The target was the pertussis-like toxin subunit from Salmonella.

Target sequence: MKKIVSVSALLITACPLSSWAEWTGDSSIGVVYYSDEVISDFHVGQYHSSAYFCIKTVKKSGEGTPVIACAFEKESTWRPSFNTMLGQARNFYITGQSIRVYVEPNTWIDQSFVKAFSSNALVGLSSCSTTSTGSTECFGPK

Starting minibinder sequence: SEEYNRKLKGDARAELAKVKALMAAGAPRVYVKRQLFQIRDQIEALTDPGAPLPQDVLREIQEALDELN

The two are predicted to dock like this:
Amino acid sequence: MKKIVSVSALLITACPLSSWAEWTGDSSIGVVYYSDEVISDFHVGQYHSSAYFCIKTVKKSGEGTPVIACAFEKESTWRPSFNTMLGQARNFYITGQSIRVYVEPNTWIDQSFVKAFSSNALVGLSSCSTTSTGSTECFGPK
Amino acid sequence: SEEYNRKLKGDARAELAKVKALMAAGAPRVYVKRQLFQIRDQIEALTDPGAPLPQDVLREIQEALDELN
């Protein structure tokens, strides 16, 4: 199972829809997402001078590879959302609900940290977990 | 410790090499800039307090950022 959607593959070729491209802007480049995930593990700590947390998610179906993604308080690209994501990760871990997870792969460089967790940066969490289309379609970056 | 800082510097250099390869391959400028900032930020966050930052790596990052402007 792979939910990587390239910017060009998601862009509709029809002329009237080209005005929707703002979601494919700078902040979404290099971000991938995984649908129908449930947070199975939640770690919070400090690594050197930075607070961090990591989540591990698994498909609700049980299929596929677990996703591990982490956030560092002192990394500036995603730092503005650090505390908001920490709170949402806690909430979704407690509720056990299906979610969509957005990650930036190959972000963390410390190889000891990567070996223990992942190089994936946690970029976003959404309560809308499905890939459904039409009136039940999840909103947000795809 | 000196050993940890040396390892972090090596990890940062390896990542910088990957980003420079993406840059040479024509990756979007804004994505390359983001990757460069992320390396810099991690060096600054993870180098032991009081230890000198690896200025040669930071200079290479700044030179790459300047080239993208």
């Amino acid at each position: 199972m792979k939910k990587i959607v390239s910017v060009s593959a998601l862009l509709i070729t029809a002329c009237p829809l080209s005005s929707w491209a703002e979601w494919t802007g700078d902040s979404s480049i290099g971000v991938v997402y995984y649908s129908d995930e449930v947070i199975s593990d939640f770690h919070v700590g400090q690594y050197h001078s930075s607070a961090y947390f990591c989540i591990k998610t698994v498909k609700k179906s049980g299929e596929g590879t677990p996703v591990i993604a982490c956030a560092f308080e002192k990394e500036s690209t995603w730092r503005p959302s650090f505390n908001t994501m920490l709170g949402q990760a806690r909430n979704f871990y407690i509720t056990g609900q299906s979610i969509r997870v957005y990650v930036e792969p190959n972000t963390w460089i410390d190889q000891s940290f990567v070996k223990a967790f992942s190089s994936n940066a946690l970029v976003g969490l959404s309560s809308c977990s499905t890939t459904s289309t039409g009136s039940t379609e999840c909103f947000g970056p795809k | 410790s000196e050993e940890y800082n040396r390892k972090l510097k090596g990890d940062a250099r390896a990542e910088l090499a990957k980003v420079k390869a993406l840059m040479a391959a024509g990756a979007p400028r804004v994505y390359v800039k983001r990757q460069l900032f992320q390396i810099r930020d991690q060096i600054e966050a993870l180098t032991d307090p009081g230890a000198p930052l690896p200025q040669d790596v930071l200079r290479e990052i700044q030179e790459a950022l300047d080239e993208l402007n």

All structures were computed rather than measured, and every effect on binding is a prediction drawn from them.

## Round 1: Y4K

Binder Y4, in helix 1, lay against target H48 and hydrogen-bonded to H48 and D110. Y4K registered as a large regression in predicted binding from the starting design, the first incumbent. The variant could not be placed reliably on the target. Although lysine could in principle pair with D110, it apparently did not replace what the tyrosine supplied in this background.

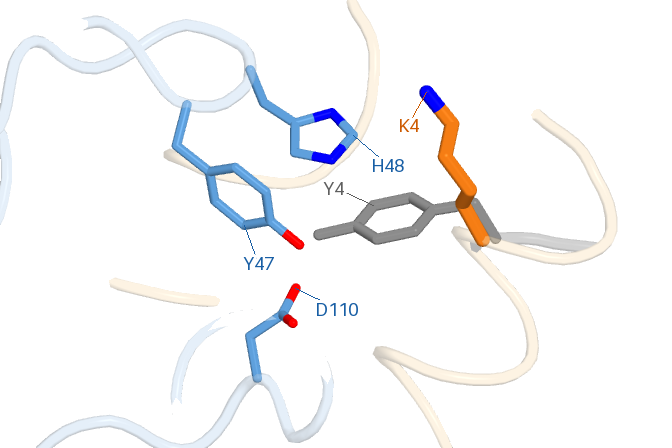
Y4K superposed on the earlier design's pose, with the old side chain gray, the new one orange and target Y47, H48 and D110 blue. Each close-up shows one of several predicted models, with close polar atoms joined by dashes; a bond that most other predictions lack is treated as absent in the text.

## Round 2: Q42K

Binder Q42, in helix 2, hydrogen-bonded to the backbone of target T107 and I109 and rested on W108 and I109. Benchmarked against the incumbent, the Q42K variant ranked far lower for predicted binding. No dependable binding geometry emerged. An amide can both donate and accept hydrogen bonds, and probably matched this stretch of backbone as lysine could not.

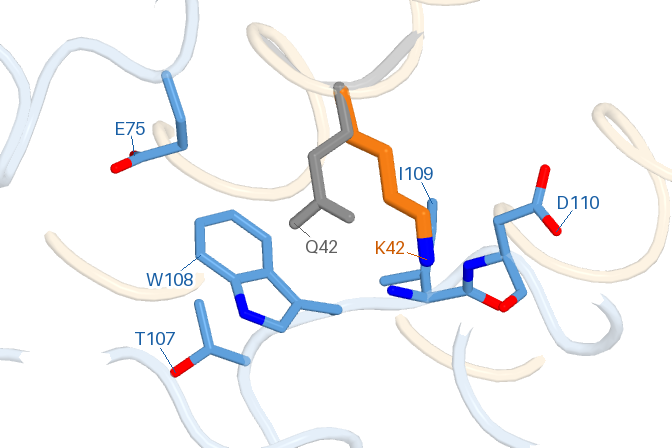
Q42K overlaid on the earlier design's pose, beside target T107, W108 and I109.

## Round 3: D41S

Binder D41, in helix 2, hydrogen-bonded to target S76 but pressed against the similarly charged E75. With D41S, the modeled association with the target seemed to improve, and the variant became the incumbent. The serine hydrogen-bonded to E75, while binder A45 and L46 gained contact with target K74 and F72, respectively. Exchanging charge repulsion for a hydrogen bond plausibly outweighed the loss of the bonds to S76 and of that between binder Y4 and target H48.

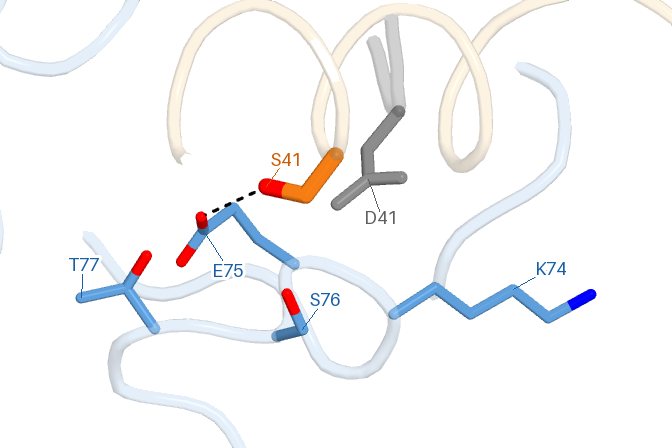
D41S with target K74, E75, S76 and T77.

## Round 4: Y4H and Q38E

Binder Y4 touched target Y47 and H48 and hydrogen-bonded to D110; binder Q38, in helix 2, touched target T77 and hydrogen-bonded to E104. It would seem that Y4H with Q38E left predicted affinity much lower. The histidine bonded to target H48 rather than D110, the glutamate bonded to S76 and T77 rather than E104, and binder S41 lost target E75. An added acid near E104 may have been unfavorable, but the edits were not separated.

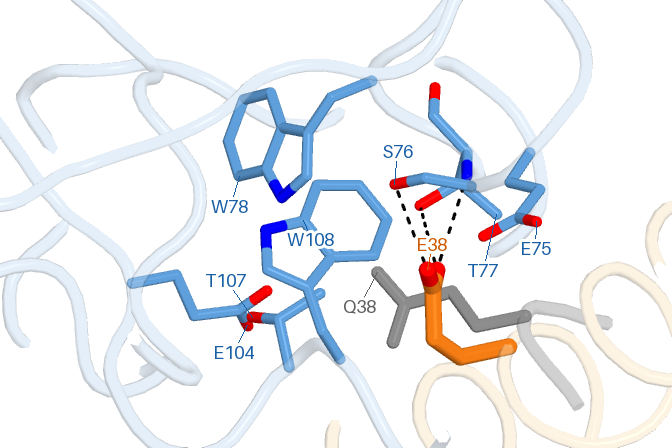
Q38E with target S76, T77, E104 and T107.

## Round 5: R34S

Binder R34, in helix 2, formed a salt bridge with target E104, hydrogen-bonded to the I29 backbone and leaned on T77. The R34S mutant was expected to bind far less avidly than the incumbent. Serine made no persistent contact with the target, presumably lacking both the reach and the positive charge of arginine.

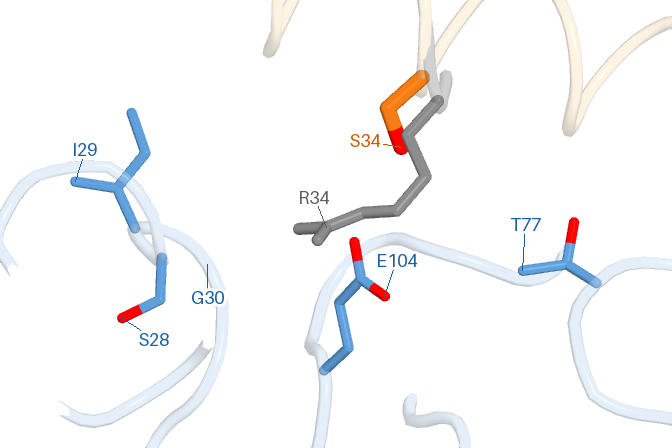
R34S with target I29, T77 and E104.

## Round 6: P28F

Binder P28 lay in the loop before helix 2 and had no stable contact with the target. All told, the P28F variant was predicted to bind much more weakly. Its position on the target was uncertain, and the contacts offered no explanation. Proline restricts the backbone, so it may have helped to shape the turn between the helices.

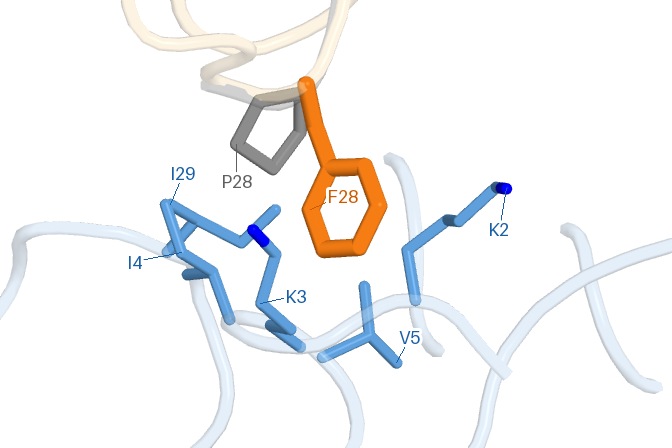
P28F superposed on the earlier design's pose, with target K2, K3, I4, V5 and I29.

## Round 7: Y4F and I39V

Binder Y4 contacted target Y47, H48 and D110, whereas binder I39, in helix 2, only grazed target I109. Y4F with I39V marked a steep regression from the incumbent in computed binding. No trustworthy arrangement of the complex was obtained. Phenylalanine lacks the hydroxyl that can bond to D110, and valine offers less hydrophobic surface than isoleucine; either loss could have contributed.

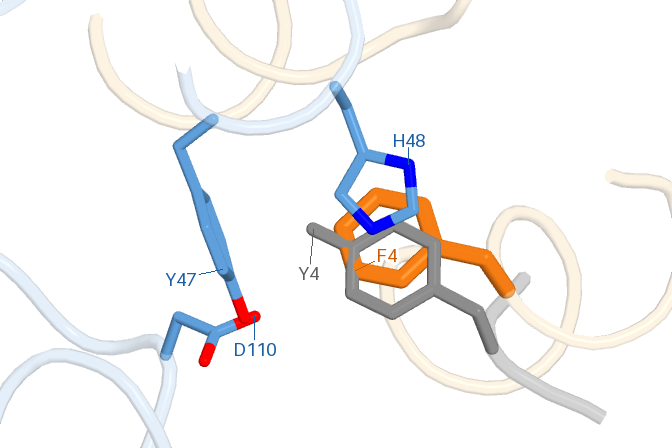
Y4F with target Y47, H48 and D110.

## Round 8: D48E

Binder D48, in the loop after helix 2, hydrogen-bonded to target H48. Measured against the incumbent only by prediction, the D48E variant ranked far lower for binding. Glutamate kept both the charge and the bond to H48, so the contacts did not explain the cost of the longer side chain.

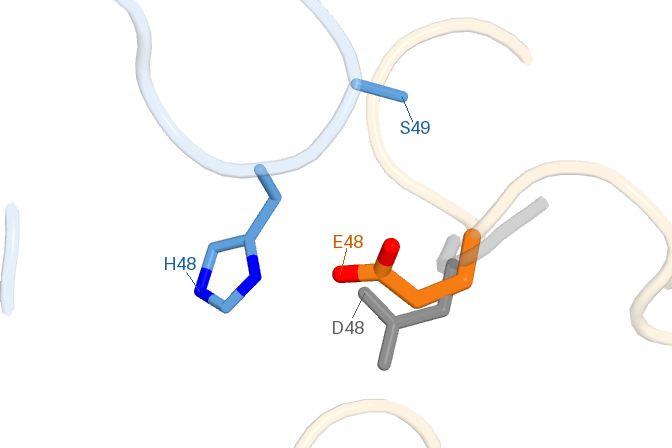
D48E with target H48 and S49.

## Round 9: Q35K

Binder Q35, in helix 2, hydrogen-bonded to target E104. With Q35K, the predicted association appeared to improve, and the edit was carried forward alongside D41S. Lysine formed a salt bridge with E104 and reached the target backbone at N106, although binder D48 lost its bond to target H48. A positive charge next to binder R34 probably complemented the acidic E104 better than a neutral amide had.

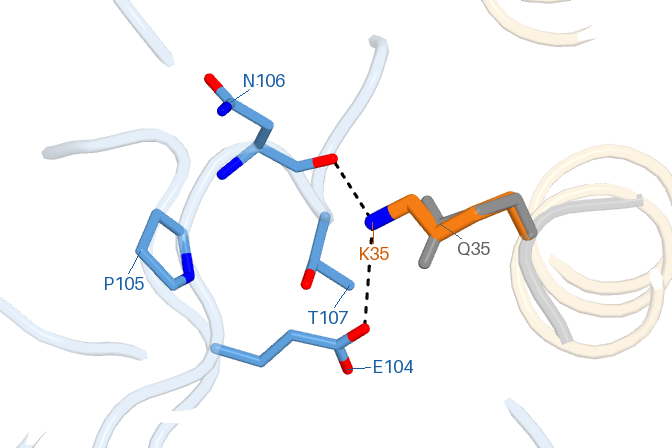
Q35K with target E104, P105, N106 and T107.

## Round 10: K7F

Binder K7, in helix 1, formed a salt bridge with target D110. K7F appeared to leave computed affinity far lower. Phenylalanine scarcely reached D110, and the bridge from binder K35 to target E104 also disappeared. Hydrogen bonds gained elsewhere, to target H48 and S49, apparently did not make up for the lost charge pairing.

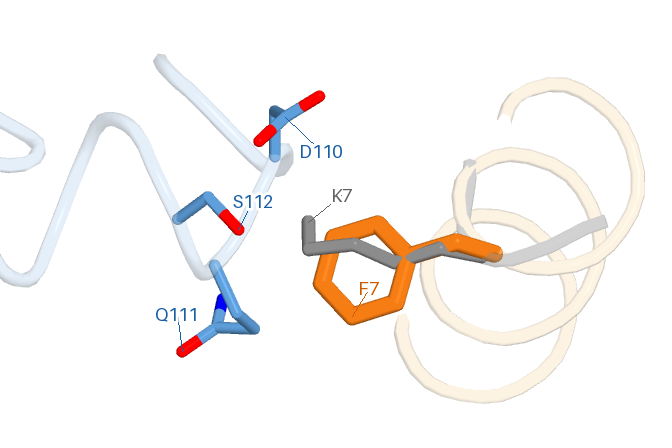
K7F with target D110, Q111 and S112, the old binder superposed on the new pose.

## Round 11: Y4T and I39V

Binder Y4 rested on target H48 and hydrogen-bonded to D110, and binder I39 now sat against target I109. The Y4T and I39V double mutant was expected to bind less avidly than the incumbent. The smaller side chains only brushed H48 and I109, and binder K7 lost its salt bridge, while binder L46 and D48 picked up target H48. Looser packing was a likely cause, though neither edit could be singled out.

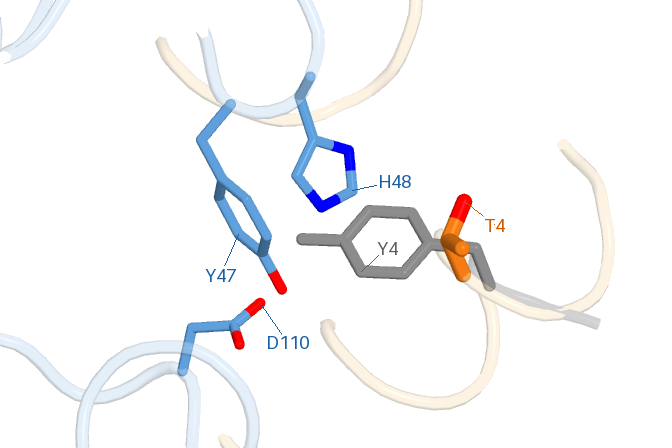
Y4T with target Y47, H48 and D110.

## Round 12: K7E and A45F

Binder K7 paired with target D110, and binder A45, in helix 2, touched target K74. Overall, the variant with K7E and A45F was predicted to bind about as well as the incumbent, which was retained. Binder E7 made no lasting contact. Binder F45 spread across target S50, F72, K74 and E75, and its backbone hydrogen-bonded to S49. The broader packing may have offset the lost salt bridge.

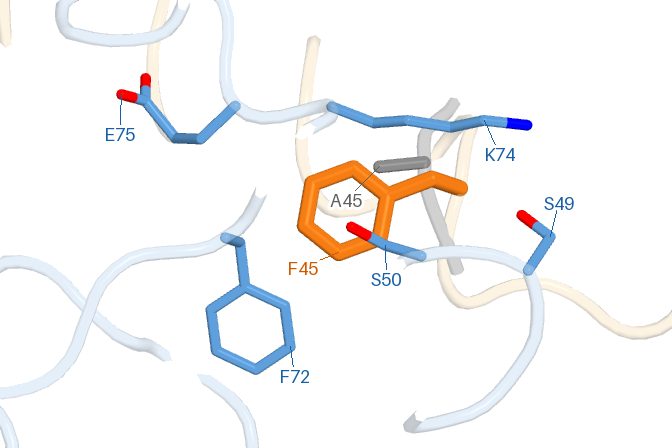
A45F with target S49, S50, F72, K74 and E75.

## Round 13: K35Y

Binder K35 held a salt bridge to target E104 and a hydrogen bond to the N106 backbone. K35Y went down as a large regression in predicted binding. Tyrosine kept neither interaction and merely skimmed target I29, while binder R34 lost its bond to the I29 backbone. The result was consistent with a preference for positive charge beside E104.

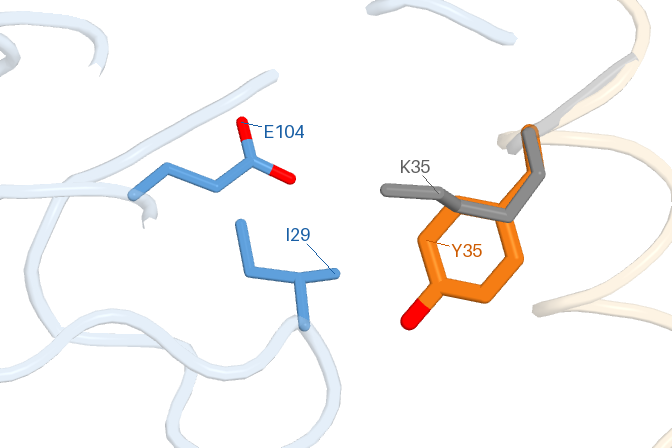
K35Y with target I29 and E104, the old binder overlaid on the new pose.

## Round 14: N5D and A45F

Binder N5, in helix 1, had no regular partner on the target, and binder A45 touched target K74. Compared with the incumbent, the variant with N5D and A45F ranked higher for predicted binding, and both edits were carried forward. Binder D5 remained out of steady contact, while F45 again covered target S50, F72, K74 and E75 and bonded through its backbone to S49. Aromatic packing, this time with binder K7 intact, was a plausible explanation, but neither edit was tested alone.

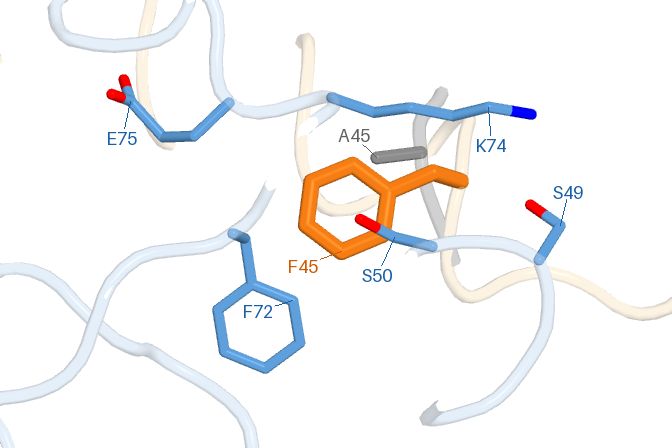
A45F alongside target S49, S50, F72, K74 and E75.

## Round 15: R34V

Binder R34 still engaged target E104, T77 and the I29 backbone. With R34V, the modeled association seemed to deteriorate. Valine made only marginal contact with T77 and E104, and neighboring binder K35 lost its salt bridge too. As with serine, a short, uncharged side chain probably could not span this part of the site.

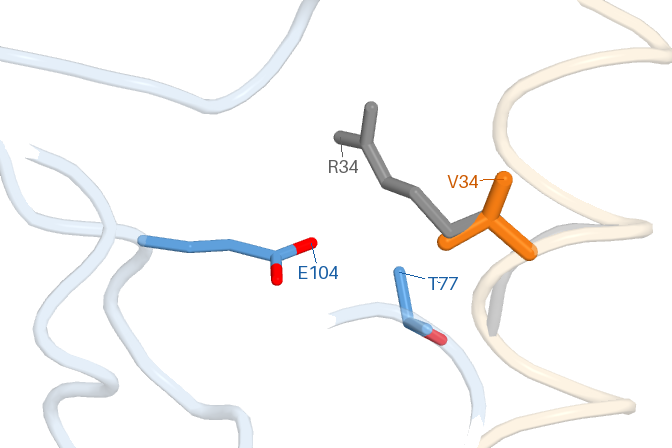
R34V with target T77 and E104, the old binder superposed on the new pose.

## Round 16: Q42V

Binder Q42 still bonded to the backbone of target T107 and I109 and lay against W108 and I109. It would seem that Q42V left predicted affinity far lower. Valine preserved the packing but not the hydrogen bonds, and binder K7 and L8 lost their hold on target D110 and I109, respectively. Together with Q42K, this suggested that the position depended on the amide.

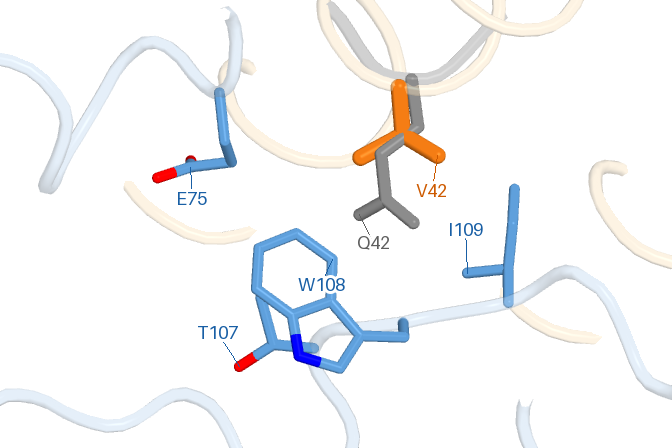
Q42V with target T107, W108 and I109, the old binder overlaid on the new pose.

## Round 17: Y4V

Binder Y4 touched and hydrogen-bonded to target H48 and D110. The Y4V mutant was expected to bind about as avidly as the incumbent and was not adopted. Valine had no sustained target contact and binder L8 lost target I109, but binder L46 gained I109 and D110. That compensation, or support from binder F45, may have made the tyrosine more dispensable than in earlier backgrounds.

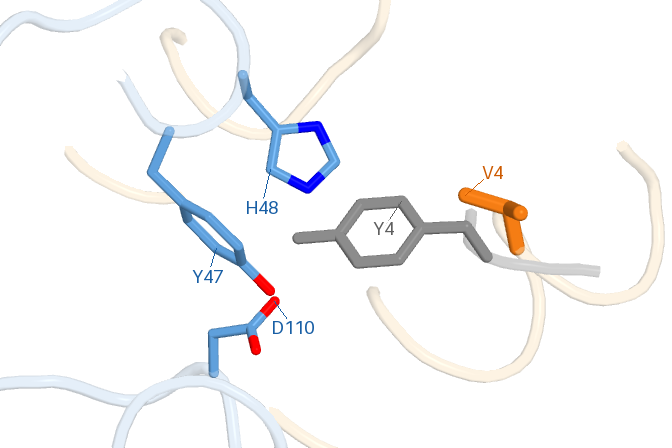
Y4V with target Y47, H48 and D110.

## Round 18: L8A

Binder L8, in helix 1, rested against target I109. All told, the L8A variant was predicted to bind more weakly. Alanine fell out of contact and binder K7 lost its bridge to target D110, although binder L46 again reached I109 and D110. The leucine may have both covered I109 and helped to position helix 1.

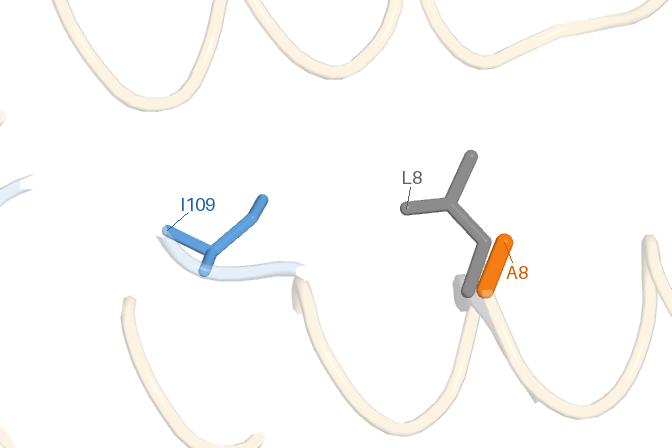
L8A with target I109.

## Final design and interface preferences

The best design overall was the incumbent from round 14, which carried N5D, Q35K, D41S and A45F. It ranked far above the start for predicted binding, and its interface was modeled with confidence.

Final sequence: SEEYDRKLKGDARAELAKVKALMAAGAPRVYVKRKLFQIRSQIEFLTDPGAPLPQDVLREIQEALDELN

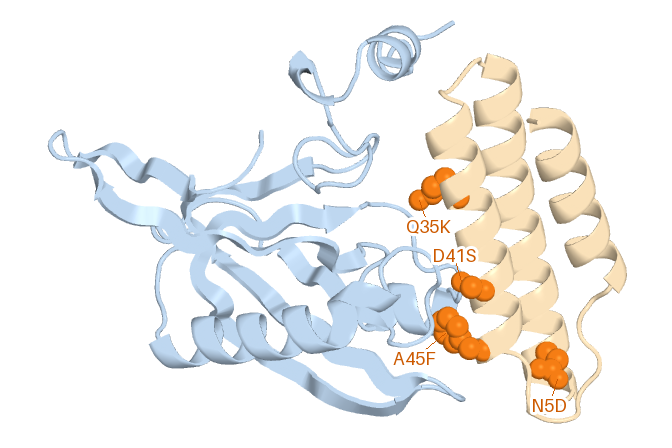
The whole final complex, with the target pale blue, the binder pale orange and side chains that differ from the start as orange spheres.

The predictions favored an interface carried mainly by binder helix 2. They preferred long, positive side chains at binder positions 34 and 35 facing target E104, and glutamine at 42 against the backbone of target T107 and I109. A small, neutral hydrogen-bond donor suited binder position 41 beside target E75. With less certainty, because these edits came in pairs, they favored a neutral amide at 38, isoleucine at 39 and an aromatic ring at 45 over target S50, F72, K74 and E75. On binder helix 1, they favored lysine at 7 for target D110 and leucine at 8 for target I109. Tyrosine was the safest choice at 4, although valine was tolerated in the final background.

The predictions argued against placing acids beside target E75 or, more tentatively, E104, against shortening binder R34 or L8, and against replacing binder K7 or K35 with aromatics or Q42 with lysine or valine. They also favored keeping binder loop residues P28 and D48, whose replacements were costly for reasons the contacts did not reveal.